Engineer: The target is a Thoeris anti-defense 2-like domain-containing protein from Herelleviridae, with this sequence: MTFNEALQELLKGKKVRRVKWAIKEDYITLATSGYVVWNDSKCFTPNTDDITGDWEEYHSLKSGSRFVKDGQIYRVVSVTPSRVSASPSRWSLINVDDWYAVYGELTSDGLIDIIRDKGFKKLD

The starting minibinder is: MKKYKSLDEAIEQGKKLLKKLKKKEGPENGLTKIFERMLTGFIKEKEENPDDPELYEKILNHFNKGSFLVFYALGELSEEEYEKAIEALKN

Analyst: Every structure and outcome here is computed rather than measured, with binding judged from predicted interfaces.

Engineer: The first candidate is E83K. How does it fare?

Analyst: It comes out behind in the prediction. On binder helix 4, E83 rests against target N47 and T48 and hydrogen-bonds to both the backbone and side chain of T48. Lysine only grazes T48, probably because it cannot accept those bonds. Binder Y82 and I86 also lose target N47. The starting design remains the running best.

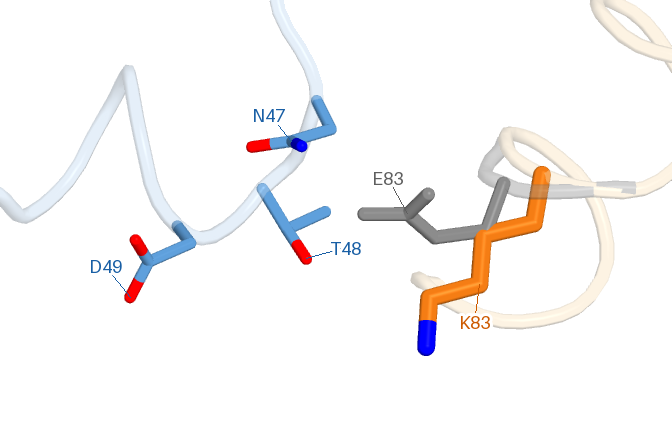
E83K beside target N47, T48 and D49, with the old side chain gray, the new one orange and target residues blue. Throughout, dashed lines are the polar contacts of just the one model drawn; some don't hold up in repeat predictions, and the text doesn't count them.

Engineer: What about K33R/E83D?

Analyst: Predicted binding is much weaker, so we keep neither. K33, on binder helix 2, lay against target L11, and E83 held target T48. Both edits preserve charge, but the complex cannot be placed reliably, leaving the new contacts and the responsible edit unknown.

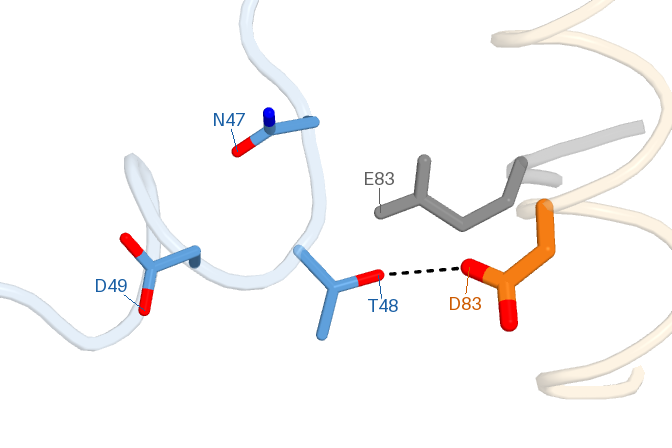
E83D with target N47, T48 and D49.

Engineer: And F42M/E83G?

Analyst: The pair is predicted to be harmful and is dropped. Binder F42, on helix 2, leaned on target Y35, and neither new residue keeps a steady contact. Binder E45 also loses its hydrogen bond to Y35, while binder L31 and I34 leave target L7 and L30, respectively. Removing the carboxylate at 83 plausibly contributes, but the edits aren't separated.

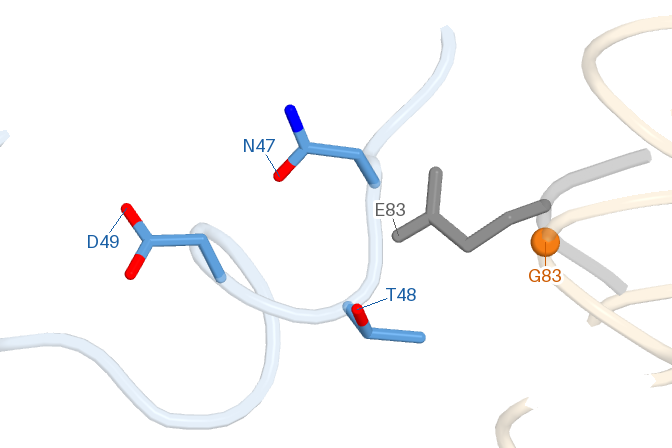
E83G near target N47, T48 and D49.

Engineer: What does G30P do?

Analyst: It is expected to enhance affinity and becomes the running best. At the start of binder helix 2, glycine made a backbone hydrogen bond to target N4. Proline instead nestles against target N4, L7 and Q8. Its ring adds nonpolar surface and suits a helix's first turn. That apparently outweighs losing the glycine's bond, those from binder E28 and N29 to target Q8 and N4, and binder I34's contact with target L30.

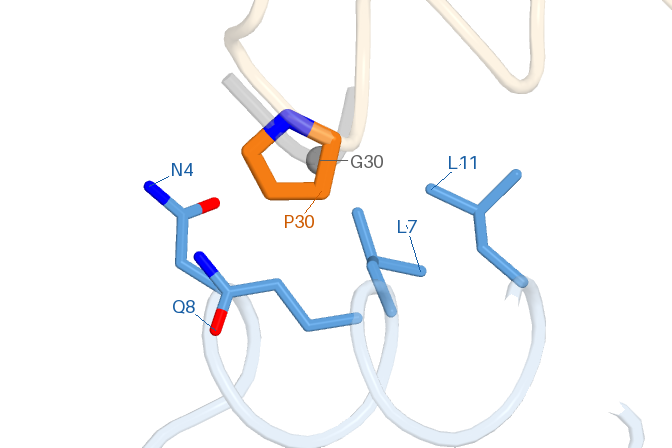
G30P alongside target N4, L7, Q8 and L11.

Engineer: On that background, how is R37K/M38Q/E83D?

Analyst: Predicted binding is about the same, so the running best stands. On binder helix 2, lysine keeps arginine's contacts with target L11 and L30. Glutamine touches target Y35, as methionine did, and adds a hydrogen bond to the target G34 backbone. Binder E45 loses Y35, perhaps offsetting that gain. Binder D83 retains both bonds to target T48, so the shorter acid can serve here.

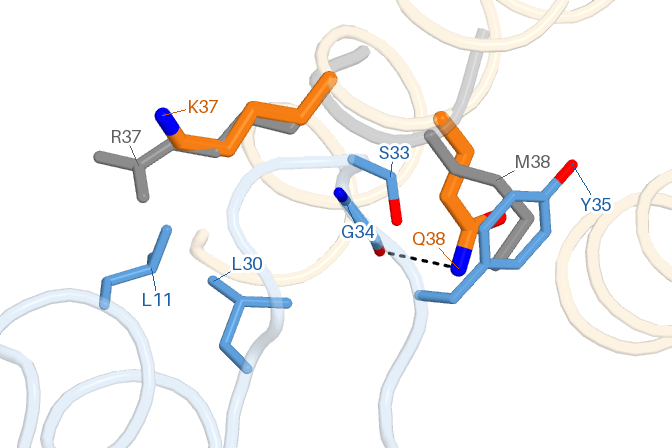
R37K/M38Q with target L11, L30, S33, G34 and Y35.

Engineer: What if the edit is M38V?

Analyst: That is predicted to destabilize the complex severely, so M38 stays. Valine still touches target Y35, and the only contact lost is between binder E45 and that ring, which hardly explains so large an effect. A short, beta-branched side chain may fit poorly here or weaken the helix.

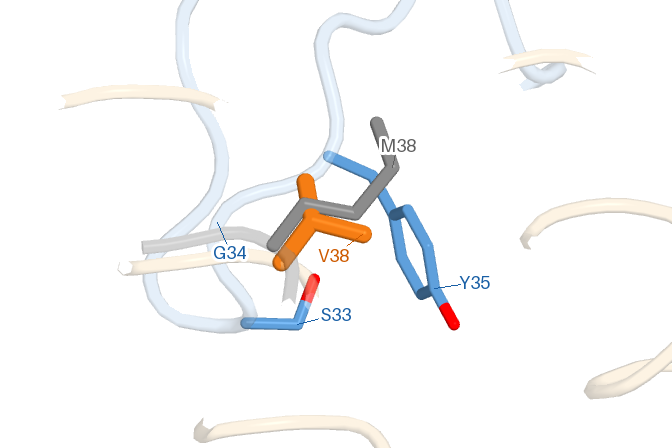
M38V beside target S33, G34 and Y35.

Engineer: How about M38Q/G41N/E79A?

Analyst: This candidate comes out ahead in the prediction, and all three edits join the running best. Binder Q38 again bonds to the target G34 backbone while touching Y35. One helical turn along, binder N41 settles against target S33, which glycine scarcely reached. On helix 4, A79 gives up glutamate's hydrogen bond to target T48. The backbone of binder F63 gains a bond to target Y35, as binder E45 loses its own. A closer polar fit along target S33 to Y35 may be the benefit, though no single edit can take the credit.

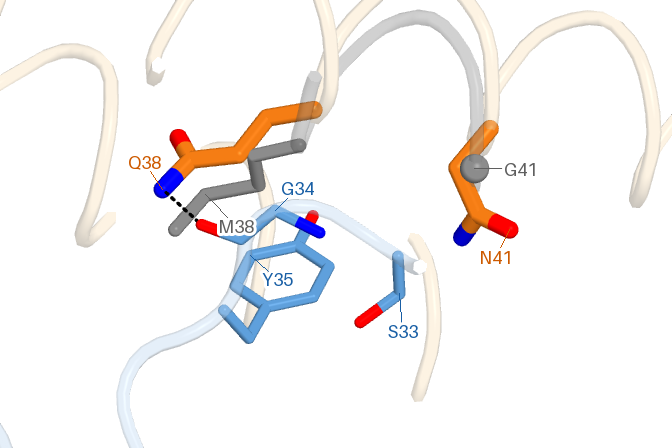
M38Q/G41N with target S33, G34 and Y35.

Engineer: What happens with F63M?

Analyst: It is predicted to be harmless but offers no gain, so F63 stays. This position on binder helix 3 loses its backbone bond to target Y35, and binder Q38 slips off that ring. Binder F42 picks up Y35 and binder R37 reaches target S33, which may compensate.

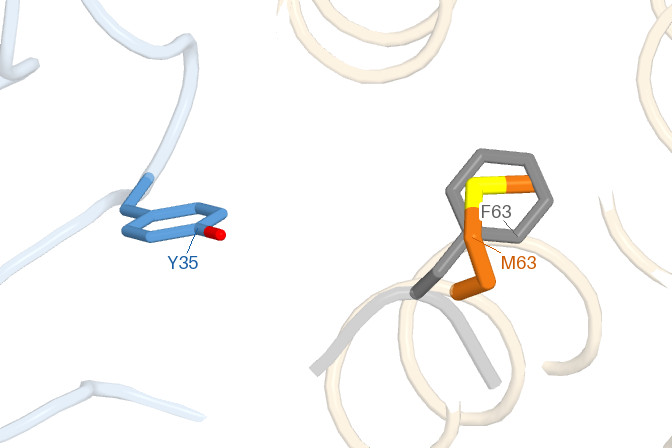
F63M near target Y35.

Engineer: And N29H/K65Q/Y82L?

Analyst: These edits are expected to reduce affinity and are discarded. Binder loop position 29 only brushes target N4 either way. On helix 3, position 65 shifts from target T45 to C43. Binder Y82 bonded to the target P46 backbone and covered N47, T48 and I51, whereas leucine just skims the last two. Losing tyrosine's broad ring and hydroxyl is a likely cause, although it isn't isolated.

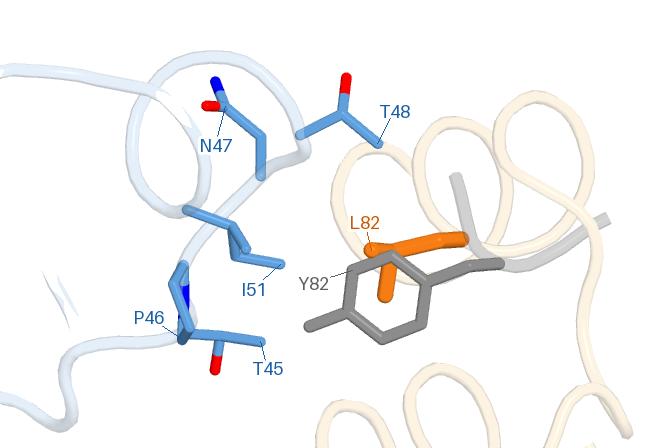
Y82L with target T45, P46, N47, T48 and I51.

Engineer: Does L31M change anything?

Analyst: Predicted binding is essentially unchanged, and we keep leucine. Both side chains reach from binder helix 2 to target L7, suggesting that either nonpolar shape will do.

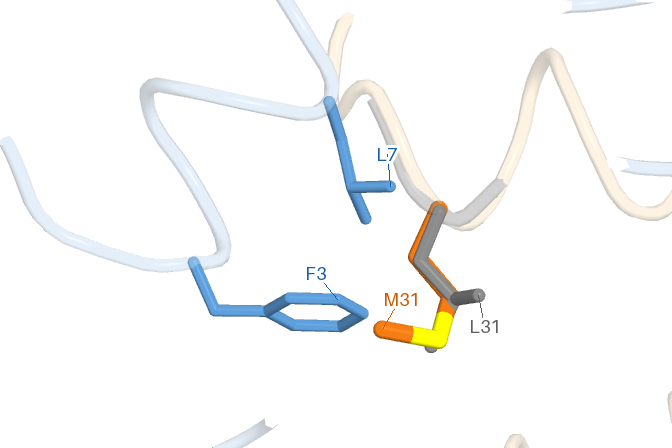
L31M beside target F3 and L7.

Engineer: How does H62F/Y82F/E83K do?

Analyst: It falls far behind in the prediction and is set aside. Binder H62, on helix 3, rested on target Y35, but no trustworthy arrangement emerges to show the new contacts. Removing the Y82 hydroxyl and E83 carboxylate together could strip the hydrogen bonds to target P46 and T48. A role for H62F can't be excluded.

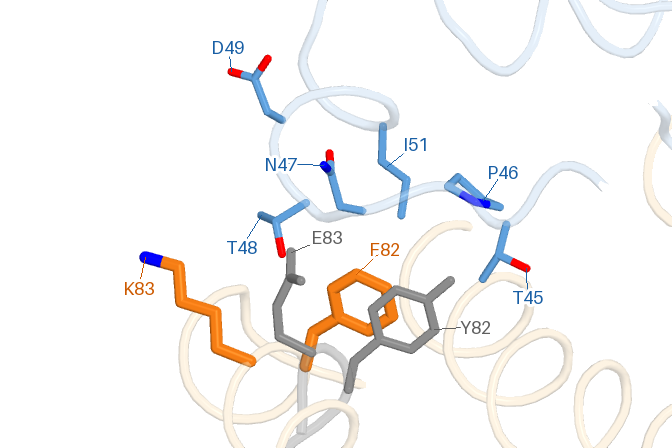
Y82F/E83K with target T45, P46, N47, T48, D49 and I51.

Engineer: What about Y56Q/H62D?

Analyst: The pair is predicted to stabilize the complex, and both edits enter the running best. Both sit on binder helix 3. Position 56 has no consistent target contact before or after, and aspartate at 62 touches target Y35 as histidine did. The contacts don't explain the gain or show which edit supplies it.

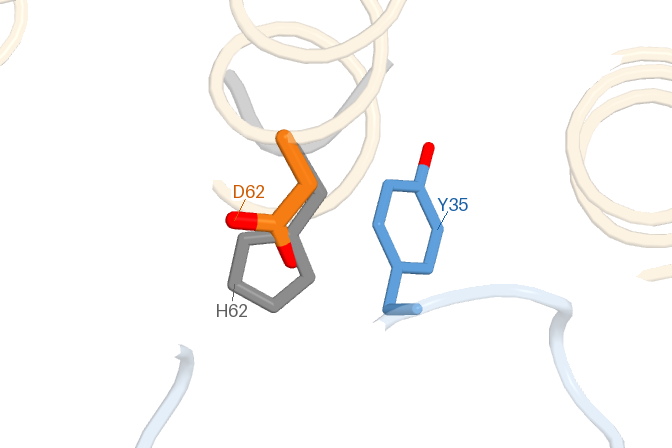
H62D next to target Y35.

Engineer: And R37K/S78T/K90N?

Analyst: It comes out level in the prediction, so the running best holds. Binder R37 by now lies along target T32, S33 and G34, and lysine keeps only G34, suggesting that arginine's extra reach matters little. Binder loop positions 78 and 90 make no lasting target contact in either form.

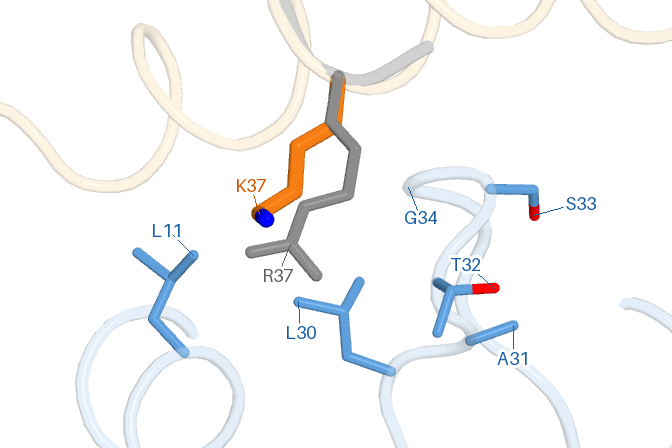
R37K with target L11, L30, A31, T32, S33 and G34.

Engineer: What does E25Q/K90N give?

Analyst: No real change in affinity is expected, and neither edit is kept. Position 25, on binder helix 1, and loop position 90 have no steady hold on the target before or after, which may be why removing their charges matters so little.

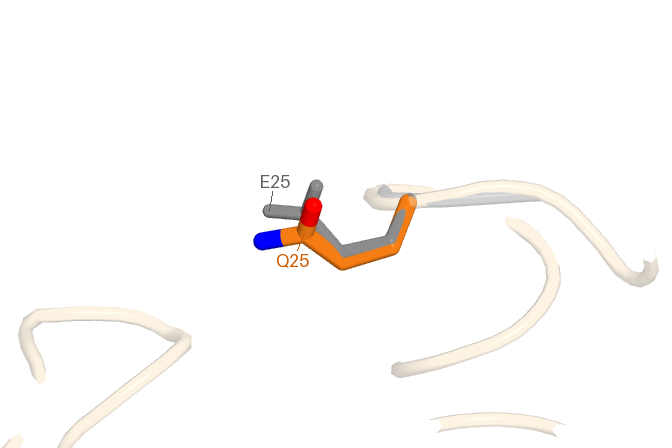
E25Q, with no target residue near enough to draw.

Engineer: How about I11A?

Analyst: Predicted binding stays much as it was, and isoleucine is retained. Neither side chain at this position on binder helix 1 engages the target, so trimming it removes no interface contact.

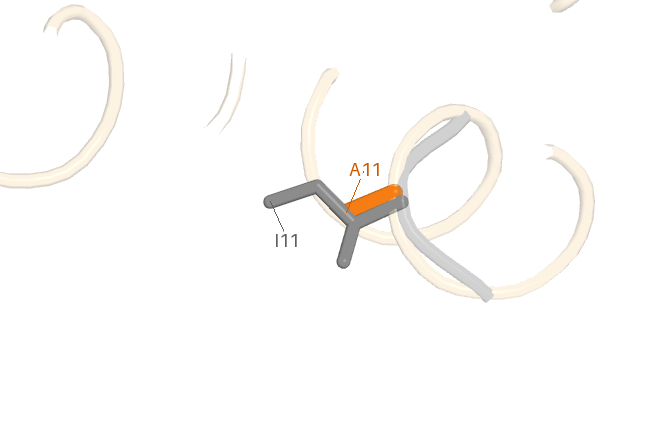
I11A, with no target residue within drawing range.

Engineer: And Y72Q?

Analyst: It is expected to reduce affinity sharply, so tyrosine stays. From binder helix 3, Y72 covers target T48 and I51, while glutamine hardly reaches I51. Binder Y82 also loses target T48, binder R37 loses target G34, and binder F63 loses its bond to target Y35. The ring probably both buries this patch and steadies the wider interface.

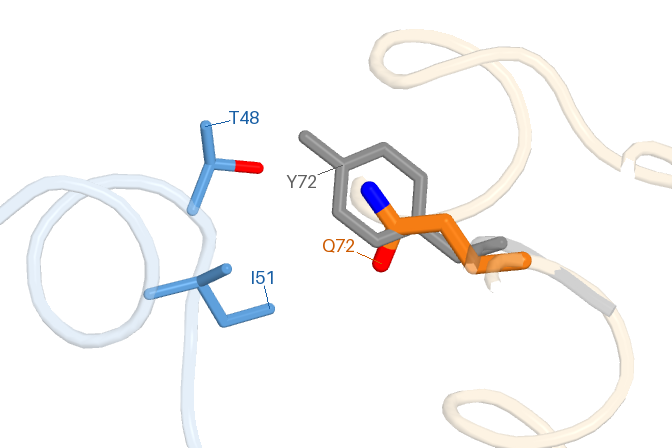
Y72Q beside target T48 and I51.

Engineer: Which design is best overall?

Analyst: The one carrying G30P/M38Q/G41N/Y56Q/H62D/E79A, which comes out far ahead of the start in the prediction, with a confidently modelled interface. Its sequence is: MKKYKSLDEAIEQGKKLLKKLKKKEGPENPLTKIFERQLTNFIKEKEENPDDPELQEKILNDFNKGSFLVFYALGELSAEEYEKAIEALKN

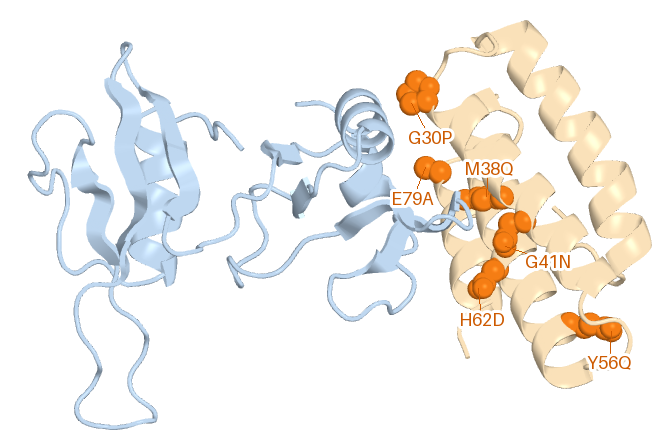
The whole final complex, with the target pale blue, the binder pale orange and side chains that differ from the start as orange spheres.

Engineer: So what does this target want from a binder?

Analyst: The predictions favor covering three patches. Against target N4, L7, Q8 and L11, they favor proline at binder 30, with leucine or methionine at 31 and the untested I34 alongside. Along target S33 to Y35, they favor a long side chain at binder 38, with glutamine able to bond to the backbone. Binder N41 and D62 also sit there, though each arrived with other edits.

Across target P46 to I51, they favor tyrosine at binder 72, probably tyrosine at 82, and an acid at 83 to accept hydrogen bonds from target T48. The clearest things to avoid are valine at binder 38, glutamine at 72 and lysine at 83. Every candidate that replaces Y82 also falls behind in the prediction, though always alongside other edits.